# Pairing a minibinder with a dehydratase β-strand

An exposed β-strand poses a double chemical problem. Its backbone needs hydrogen-bond partners to replace water, while its side chains, here a mixture of nonpolar, polar and positively charged groups, each need a compatible neighbor. The target was 3-hydroxyacyl-[acyl-carrier-protein] dehydratase from Bacillaceae, and the binder was an 89-residue miniprotein. All structures and changes in binding described here were computed, and none was measured experimentally.

Target sequence: MKKNKPWILFDNIITKEKEKIVTMKFISHSDYFLTGHFENYSVYPGVLLLEGIKQSAMEMECLMGYELQKIQARFLQPVLPGIIVTYDINLIRENELIELKAEGMSEDLTPFIKCKLTFRRSRSA

Starting binder: GAFYFLKLFGLPQPIPIPDDIPYDLFLDKEDKRIEITLKGASEEAVDELEKAIRKNLKGQDVKVEIYLLREDGTLIRKVIITLEAKPSQ

The two are predicted to dock like this:
Amino acid sequence: MKKNKPWILFDNIITKEKEKIVTMKFISHSDYFLTGHFENYSVYPGVLLLEGIKQSAMEMECLMGYELQKIQARFLQPVLPGIIVTYDINLIRENELIELKAEGMSEDLTPFIKCKLTFRRSRSA
Amino acid sequence: GAFYFLKLFGLPQPIPIPDDIPYDLFLDKEDKRIEITLKGASEEAVDELEKAIRKNLKGQDVKVEIYLLREDGTLIRKVIITLEAKPSQ
């Protein structure tokens, strides 16, 4: 049931710049069909926030030809249906590795997730 | 149970993570290491997580370590998963 086709976990790009991307996701009850939730159907899974951040980051041109190597994430509080989450993603280091710092937050800047993503150029093309 | 999909190690199956408990996640593809730090998790929740991890990683060389710590009066369980088999990727 899961994994038959890609699922996109952000809705719109708000800002797209060389070193910054901001996207948003409206969290709805229908999003739960993608997760296979077990017992807490009222909470949007934190790993889907993280996947939304990752997908948003991959829209940045500097990441073309790169793949994710390391994640450091802190899930600060649960997200309930009916809100908009904004993914604010900033480039903090660009050398052989690319490091991004990202936050997922409400419109009033209440943070749900903070993370750092590290990317490496794909080795086989 | 519910399963969440993380495909960082080329594994075909997701690693389940409970969502109603505050947690930190650390993943390092080079070290083939996943760390999950759970704050306030019940023994039952951690047992279900361990069972799900071992089930999804059955047949692979995997080291699973579980530590109980106390931080600010809250029980902390750290689950460390290390893939020991393949050297590439």
């Amino acid at each position: 049931m899961k994994k038959n086709k890609p699922w996109i976990l952000f809705d719109n790009i708000i800002t797209k710049e060389k070193e910054k991307i901001v996207t948003m996701k409206f969290i709805s009850h229908s999003d739960y069909f993608l997760t296979g939730h077990f017992e807490n159907y009222s909470v949007y899974p934190g790993v889907l926030l993280l996947e939304g951040i990752k997908q948003s980051a991959m829209e940045m041109e500097c990441l073309m030809g790169y793949e994710l190597q390391k994640i450091q994430a802190r899930f600060l509080q649960p997200v309930l249906p009916g809100i908009i989450v904004t993914y604010d993603i900033n480039l903090i280091r660009e050398n052989e590795l690319i490091e991004l710092k990202a936050e997922g937050m409400s419109e009033d800047l209440t943070p749900f997730i903070k993370c750092k993503l590290t990317f490496r150029r794909s080795r086989s093309a | 149970g519910a399963f969440y999909f993380l495909k960082l190690f080329g594994l075909p199956q997701p690693i389940p993570i409970p969502d109603d408990i505050p947690y930190d996640l650390f993943l390092d593809k080079e070290d083939k290491r996943i760390e999950i730090t759970l704050k306030g998790a019940s023994e039952e929740a951690v047992d279900e997580l361990e069972k799900a991890i071992r089930k999804n990683l059955k047949g692979q060389d995997v080291k699973v370590e579980i530590y109980l710590l106390r931080e600010d009066g809250t029980l902390i369980r750290k689950v460390i998963i290390t893939l020991e088999a393949k050297p590439s990727q």

The binder's third strand and the following loop paired with the target's backbone from Gln69 to Phe75. Nearby, binder Tyr4 rested on the target's Pro45 and Val47. Each variant was made from the best design so far and compared with it.

## 1. Lys29Phe

Binder Lys29, just past the pairing strand, formed a salt bridge with target Glu67 and met Gln69 through packing and a backbone hydrogen bond. With phenylalanine there, predicted affinity rose sharply, and the mutation was carried forward.

The ring packed against the target's Leu68, Gln69 and Ile71, preserving the backbone bond. The pose shifted, and binder Tyr4 reached target Leu48. Covering nonpolar surface was probably worth more than an exposed salt bridge.

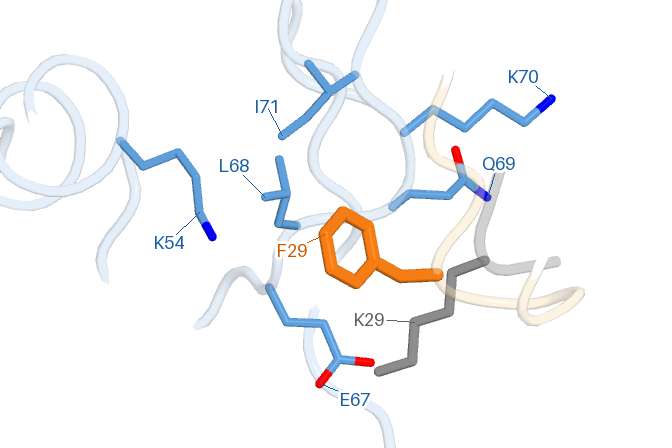
Lys29Phe near target Leu68, Gln69 and Ile71, with the old side chain gray, the new one orange and target residues blue. Each close-up shows one of several predicted models, with close polar atoms joined by dashes; the discussion ignores those that don't recur across predictions.

## 2. Asp20Gln + Phe26Ser + Glu30Asp

Binder Asp20 grazed target Asn40, Phe26 lay on Lys70 and Gln72, and Glu30 hydrogen-bonded to Gln69. Predicted affinity fell steeply.

Gln20 had no lasting contact, and the shorter Ser26 and Asp30 only brushed the target. The binder moved, its Ile21 gaining contacts around target Leu76 while Tyr4 lost its packing. Lost cover over the strand may have contributed, but the mutations' effects could not be separated.

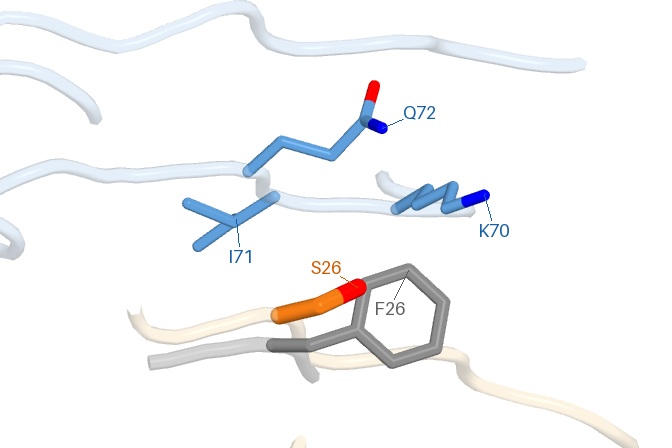
Phe26Ser beside target Lys70, Ile71 and Gln72.

## 3. Asp20Pro + Asp28Glu + Phe29Leu

Binder Asp20 lay at the fringe near target Asn40, Asp28 packed against Lys70, and Phe29 covered Leu68, Gln69 and Ile71. The combination brought a large fall in predicted affinity.

Glu28 still met target Lys70, but Leu29 packed only against Leu68, and Pro20 made no stable contact. In the altered pose, binder Tyr4 left target Val47 and Leu48. Leucine may cover too little surface, although proline could also have strained its loop.

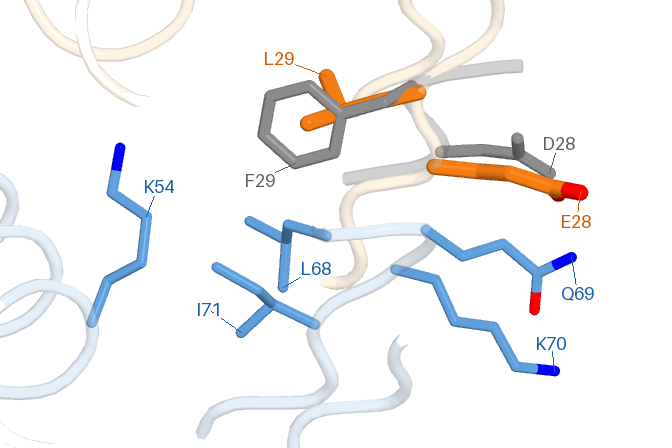
Phe29Leu and Asp28Glu beside the target segment from Leu68 to Ile71.

## 4. Pro12Asp

Binder Pro12 sat in a loop with no persistent target contact. Replacing it with aspartate lowered predicted affinity.

Asp12 was also out of contact, and binder Glu30 gained a salt bridge to target Arg123. The contacts did not explain the loss; proline may have helped hold the loop's shape.

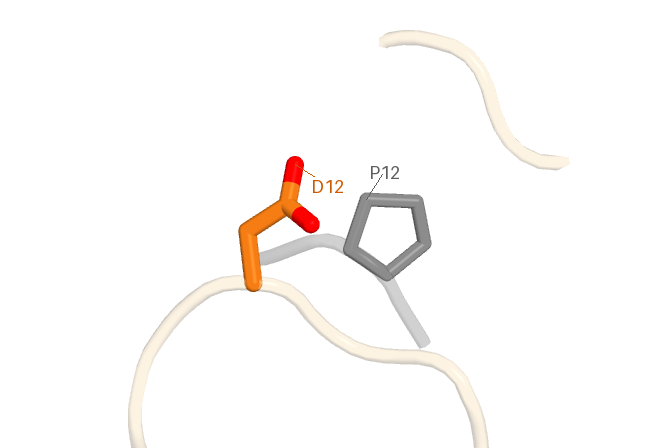
Pro12Asp, with the old binder laid onto the new pose and no target residue close enough to draw.

## 5. Ile17Tyr

Ile17, on the binder's second strand, made only glancing contact with target Val47. Predicted affinity fell with tyrosine.

The ring did pack against that valine, so added contact was not enough. Losing a β-branched residue well suited to a strand may have cost more.

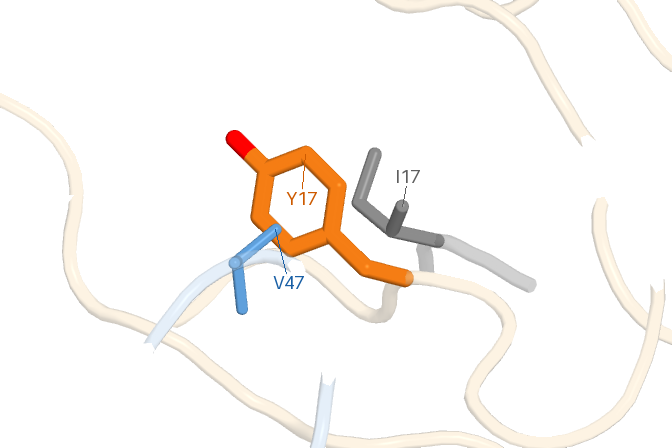
Ile17Tyr next to target Val47.

## 6. Asp19Gln

Binder loop residue Asp19 hydrogen-bonded to target Asn40 and leaned on Pro45. Glutamine left predicted affinity essentially unchanged, and it was not retained.

Gln19 packed against target Val43 instead. Binder Glu30 gained a salt bridge to Arg123, while Tyr4 lost Leu48. The loop apparently could trade one modest contact for another.

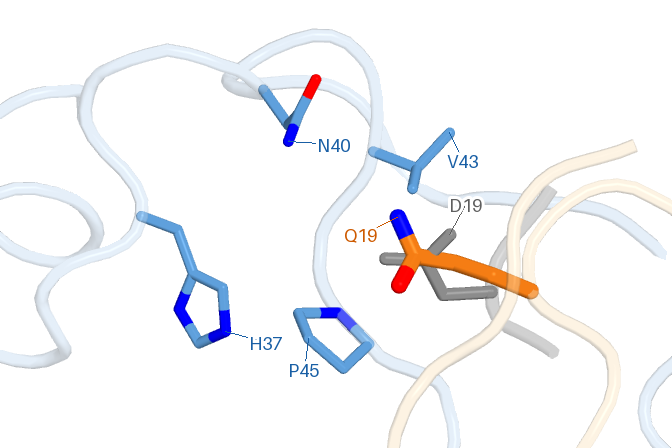
Asp19Gln among target His37, Asn40, Val43 and Pro45.

## 7. Phe5Lys

Phe5, on the binder's first strand, had no regular partner on the target. The lysine variant showed a drop in predicted affinity.

Lys5 found no partner either, though binder Leu6 now touched target Val47. The cause was unclear, but phenylalanine may have supported the binder's own packing.

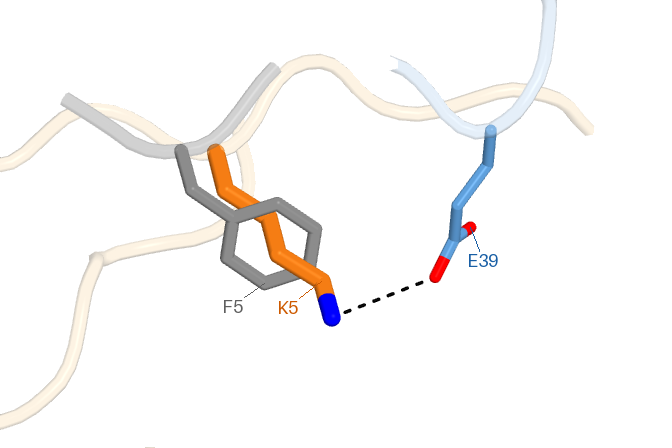
Phe5Lys near target Glu39.

## 8. Phe5Leu + Phe26Leu + Phe29Tyr

Binder Phe5 made no lasting contact, Phe26 covered target Lys70 and Gln72, and Phe29 met Leu68, Gln69 and Ile71. Predicted affinity held about level, so the best design so far stood.

Leu26 and Tyr29 kept their predecessors' partners, although the pose moved and some other packing was lost. Preserving nonpolar character at positions 5 and 26 and a ring at 29 seemed sufficient.

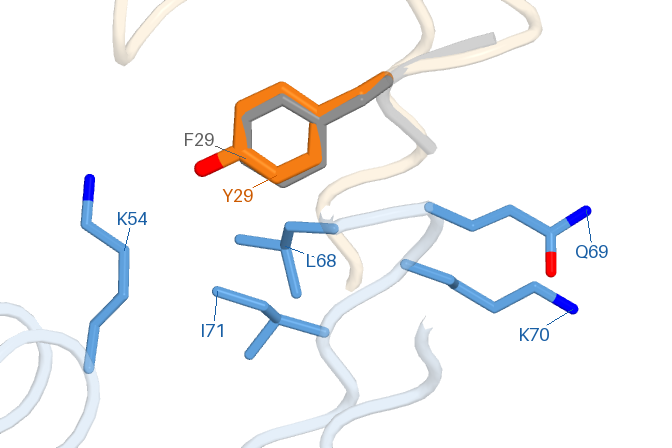
Phe29Tyr beside target Leu68, Gln69 and Ile71.

## 9. Tyr23Trp

Binder Tyr23 packed against target Phe75 and hydrogen-bonded to its backbone. Enlarging the ring reduced predicted affinity.

Trp23 kept both interactions and reached target Val47, but the binder shifted, separating its Tyr4 from Leu48 and its Asp19 from Pro45. The indole was probably too bulky for this space.

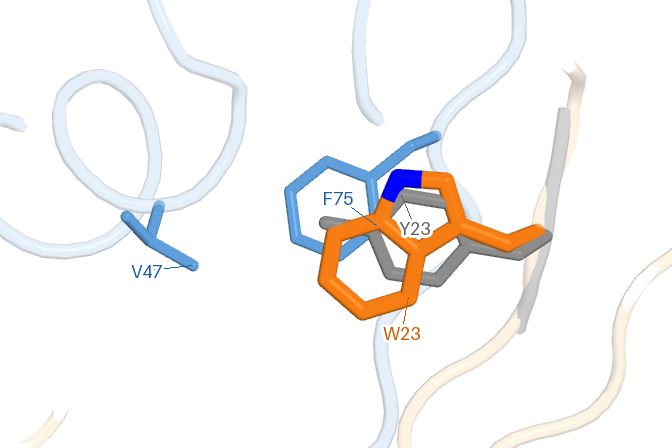
Tyr23Trp with target Val47 and Phe75.

## 10. Phe26Leu

Binder Phe26, which rested on target Lys70 and Gln72, was now changed alone. Predicted affinity hardly moved, and phenylalanine stayed.

Leu26 packed only against Gln72, and binder Asp28 lost its packing with target Lys70. An aromatic ring thus appeared unnecessary at position 26.

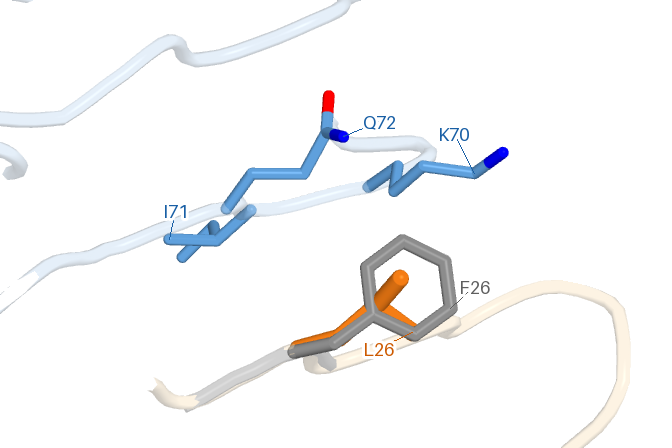
Phe26Leu opposite target Lys70, Ile71 and Gln72.

## 11. Asp24Phe

Asp24, in the binder's pairing strand, packed against target Arg74 and formed a salt bridge with it. Predicted affinity declined on substitution.

Phe24 spread across target Gln72, Ala73 and Arg74 in a shifted pose, but the salt bridge was gone. Unlike the surface facing position 29, this polar patch seemed to favor a complementary charge over a ring.

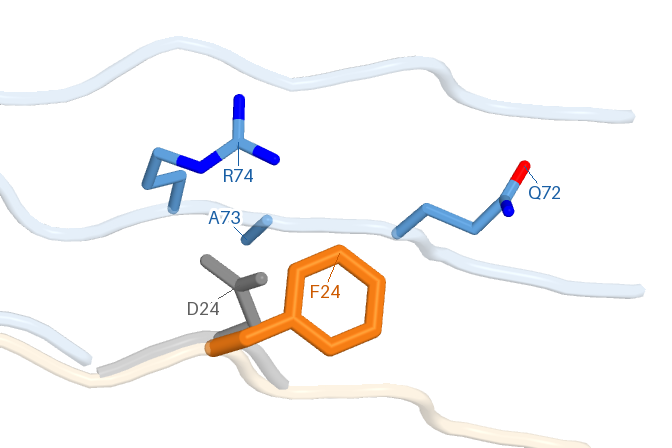
Asp24Phe against target Gln72, Ala73 and Arg74.

## 12. Ala2Ser + Tyr23Phe + Leu27Ile

Binder Ala2 had no stable contact, while Tyr23 and Leu27 packed and backbone-paired with target Phe75 and Ile71, respectively. Predicted affinity rose, and all three mutations joined Lys29Phe in the best design so far.

Phe23 and Ile27 kept the same partners, Ser2 remained free, and binder Pro22 gained packing against target Leu76. Removing a hydroxyl near nonpolar surface or adding a strand-favoring isoleucine could have helped, but neither was tested alone.

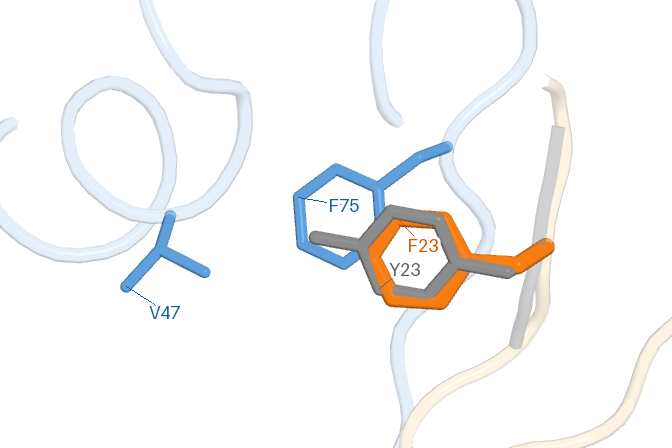
Tyr23Phe with target Val47 and Phe75.

## 13. Leu6Glu + Phe23Tyr + Lys39Arg

Binder Leu6 had no steady partner, Phe23 paired with target Phe75, and Lys39 lay near the like charge of target Arg74. Together the mutations sent predicted affinity far lower.

Tyr23 kept its contacts, Arg39 preserved the charge mismatch, and Glu6 made no stable contact. As the pose changed, binder Tyr4 lost target Pro45 and Val47, and Ile17 lost Val47. That loss of packing was a plausible cause, though this variant could not assign it to one mutation.

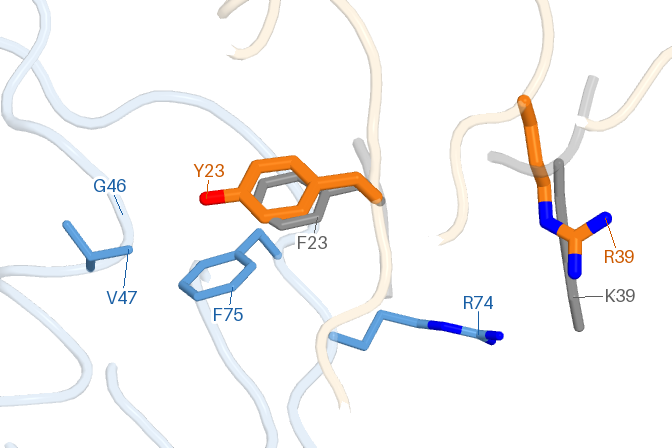
Phe23Tyr and Lys39Arg near target Val47, Arg74 and Phe75.

## 14. Ile17Tyr

In the best design so far, binder Ile17 now packed against target Val47. Tyrosine again lowered predicted affinity.

Tyr17 kept that contact, but binder Pro22 lost target Leu76. Similar outcomes in both backgrounds suggested that the compact, branched side chain fitted better.

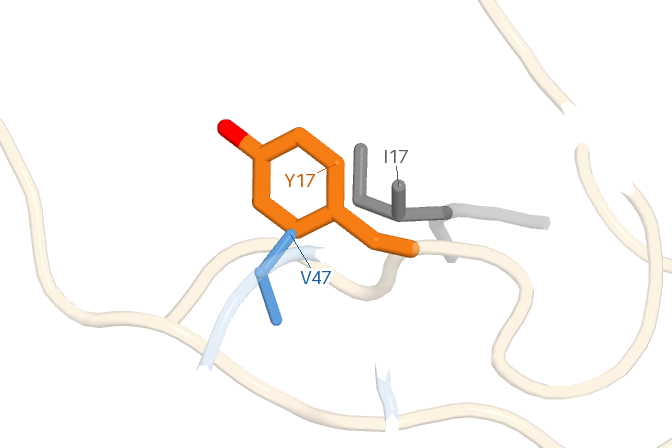
Ile17Tyr beside target Val47.

## 15. Leu6Glu

Leu6, on the binder's first strand and without a lasting target contact, was changed by itself. Predicted affinity fell, though less than in variant 13.

Glu6 remained out of contact. Binder Tyr4 moved from target Pro45 and Val47 to Leu50, Glu51 and Ile71, and Ile17 lost Val47. Glutamate alone therefore reproduced the lost packing, perhaps by disturbing the strand that positions Tyr4.

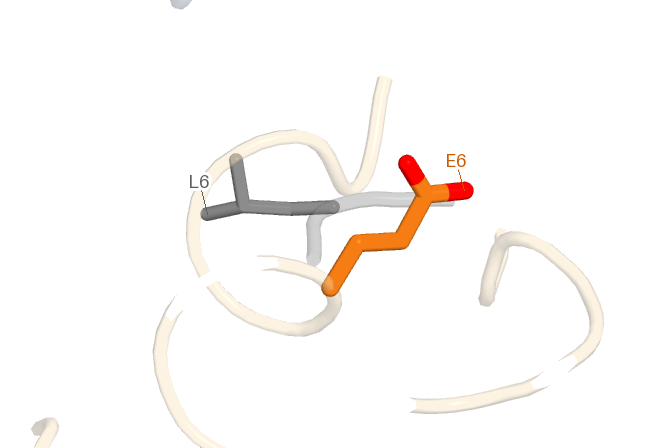
Leu6Glu, with the old binder laid onto the new pose and no target residue near enough to show.

## 16. Leu6Glu + Asp19Glu + Gln60Glu

Binder Leu6 and Gln60 had no consistent target partners, while Asp19 rested on target Pro45. The result was a fall in predicted affinity.

Glu19 kept Pro45 and added a hydrogen bond to the backbone of target Gly46; Glu6 and Glu60 stayed free. The pose shifted, and binder Tyr4 and Ile17 again lost the same packing, as in every variant carrying Leu6Glu.

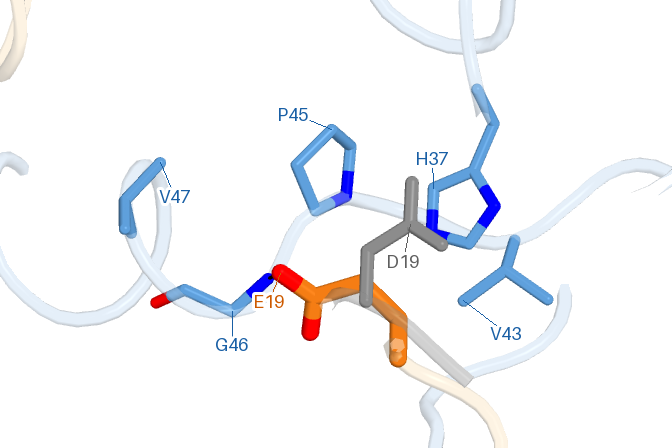
Asp19Glu near target Val43, Pro45, Gly46 and Val47.

## What the predictions favored

Variant 12 was the best overall, carrying Ala2Ser + Tyr23Phe + Leu27Ile + Lys29Phe. Its interface was confidently modelled, and its predicted affinity was far above that of the start.

Final binder: GSFYFLKLFGLPQPIPIPDDIPFDLFIDFEDKRIEITLKGASEEAVDELEKAIRKNLKGQDVKVEIYLLREDGTLIRKVIITLEAKPSQ

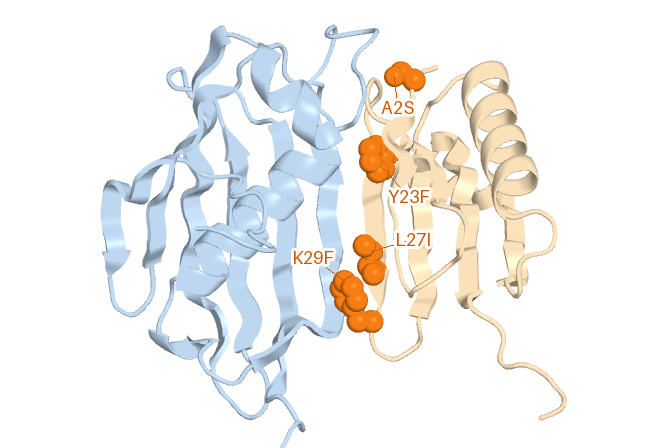
The final complex, with the target pale blue, the binder pale orange and side chains that differ from the start as orange spheres.

The predictions favored backbone pairing through binder positions 23, 25, 27 and 29, with nonpolar side chains facing target Phe75, Ile71 and Leu68. An aromatic ring at 29 gave the clearest gain. The best design had phenylalanine at 23 and isoleucine at 27, although their separate contributions were unresolved. On the strand's other face, target Arg74 favored aspartate at binder position 24, while phenylalanine or leucine served at 26, across from Gln72.

Binder Tyr4 and Ile17 covered a second patch around target Val47, and losing that packing repeatedly accompanied lower predicted affinity. The predictions argued against extra bulk at binder positions 17 and 23, and against charges replacing Phe5, Leu6 or Pro12, even though those residues made no steady contact with the target.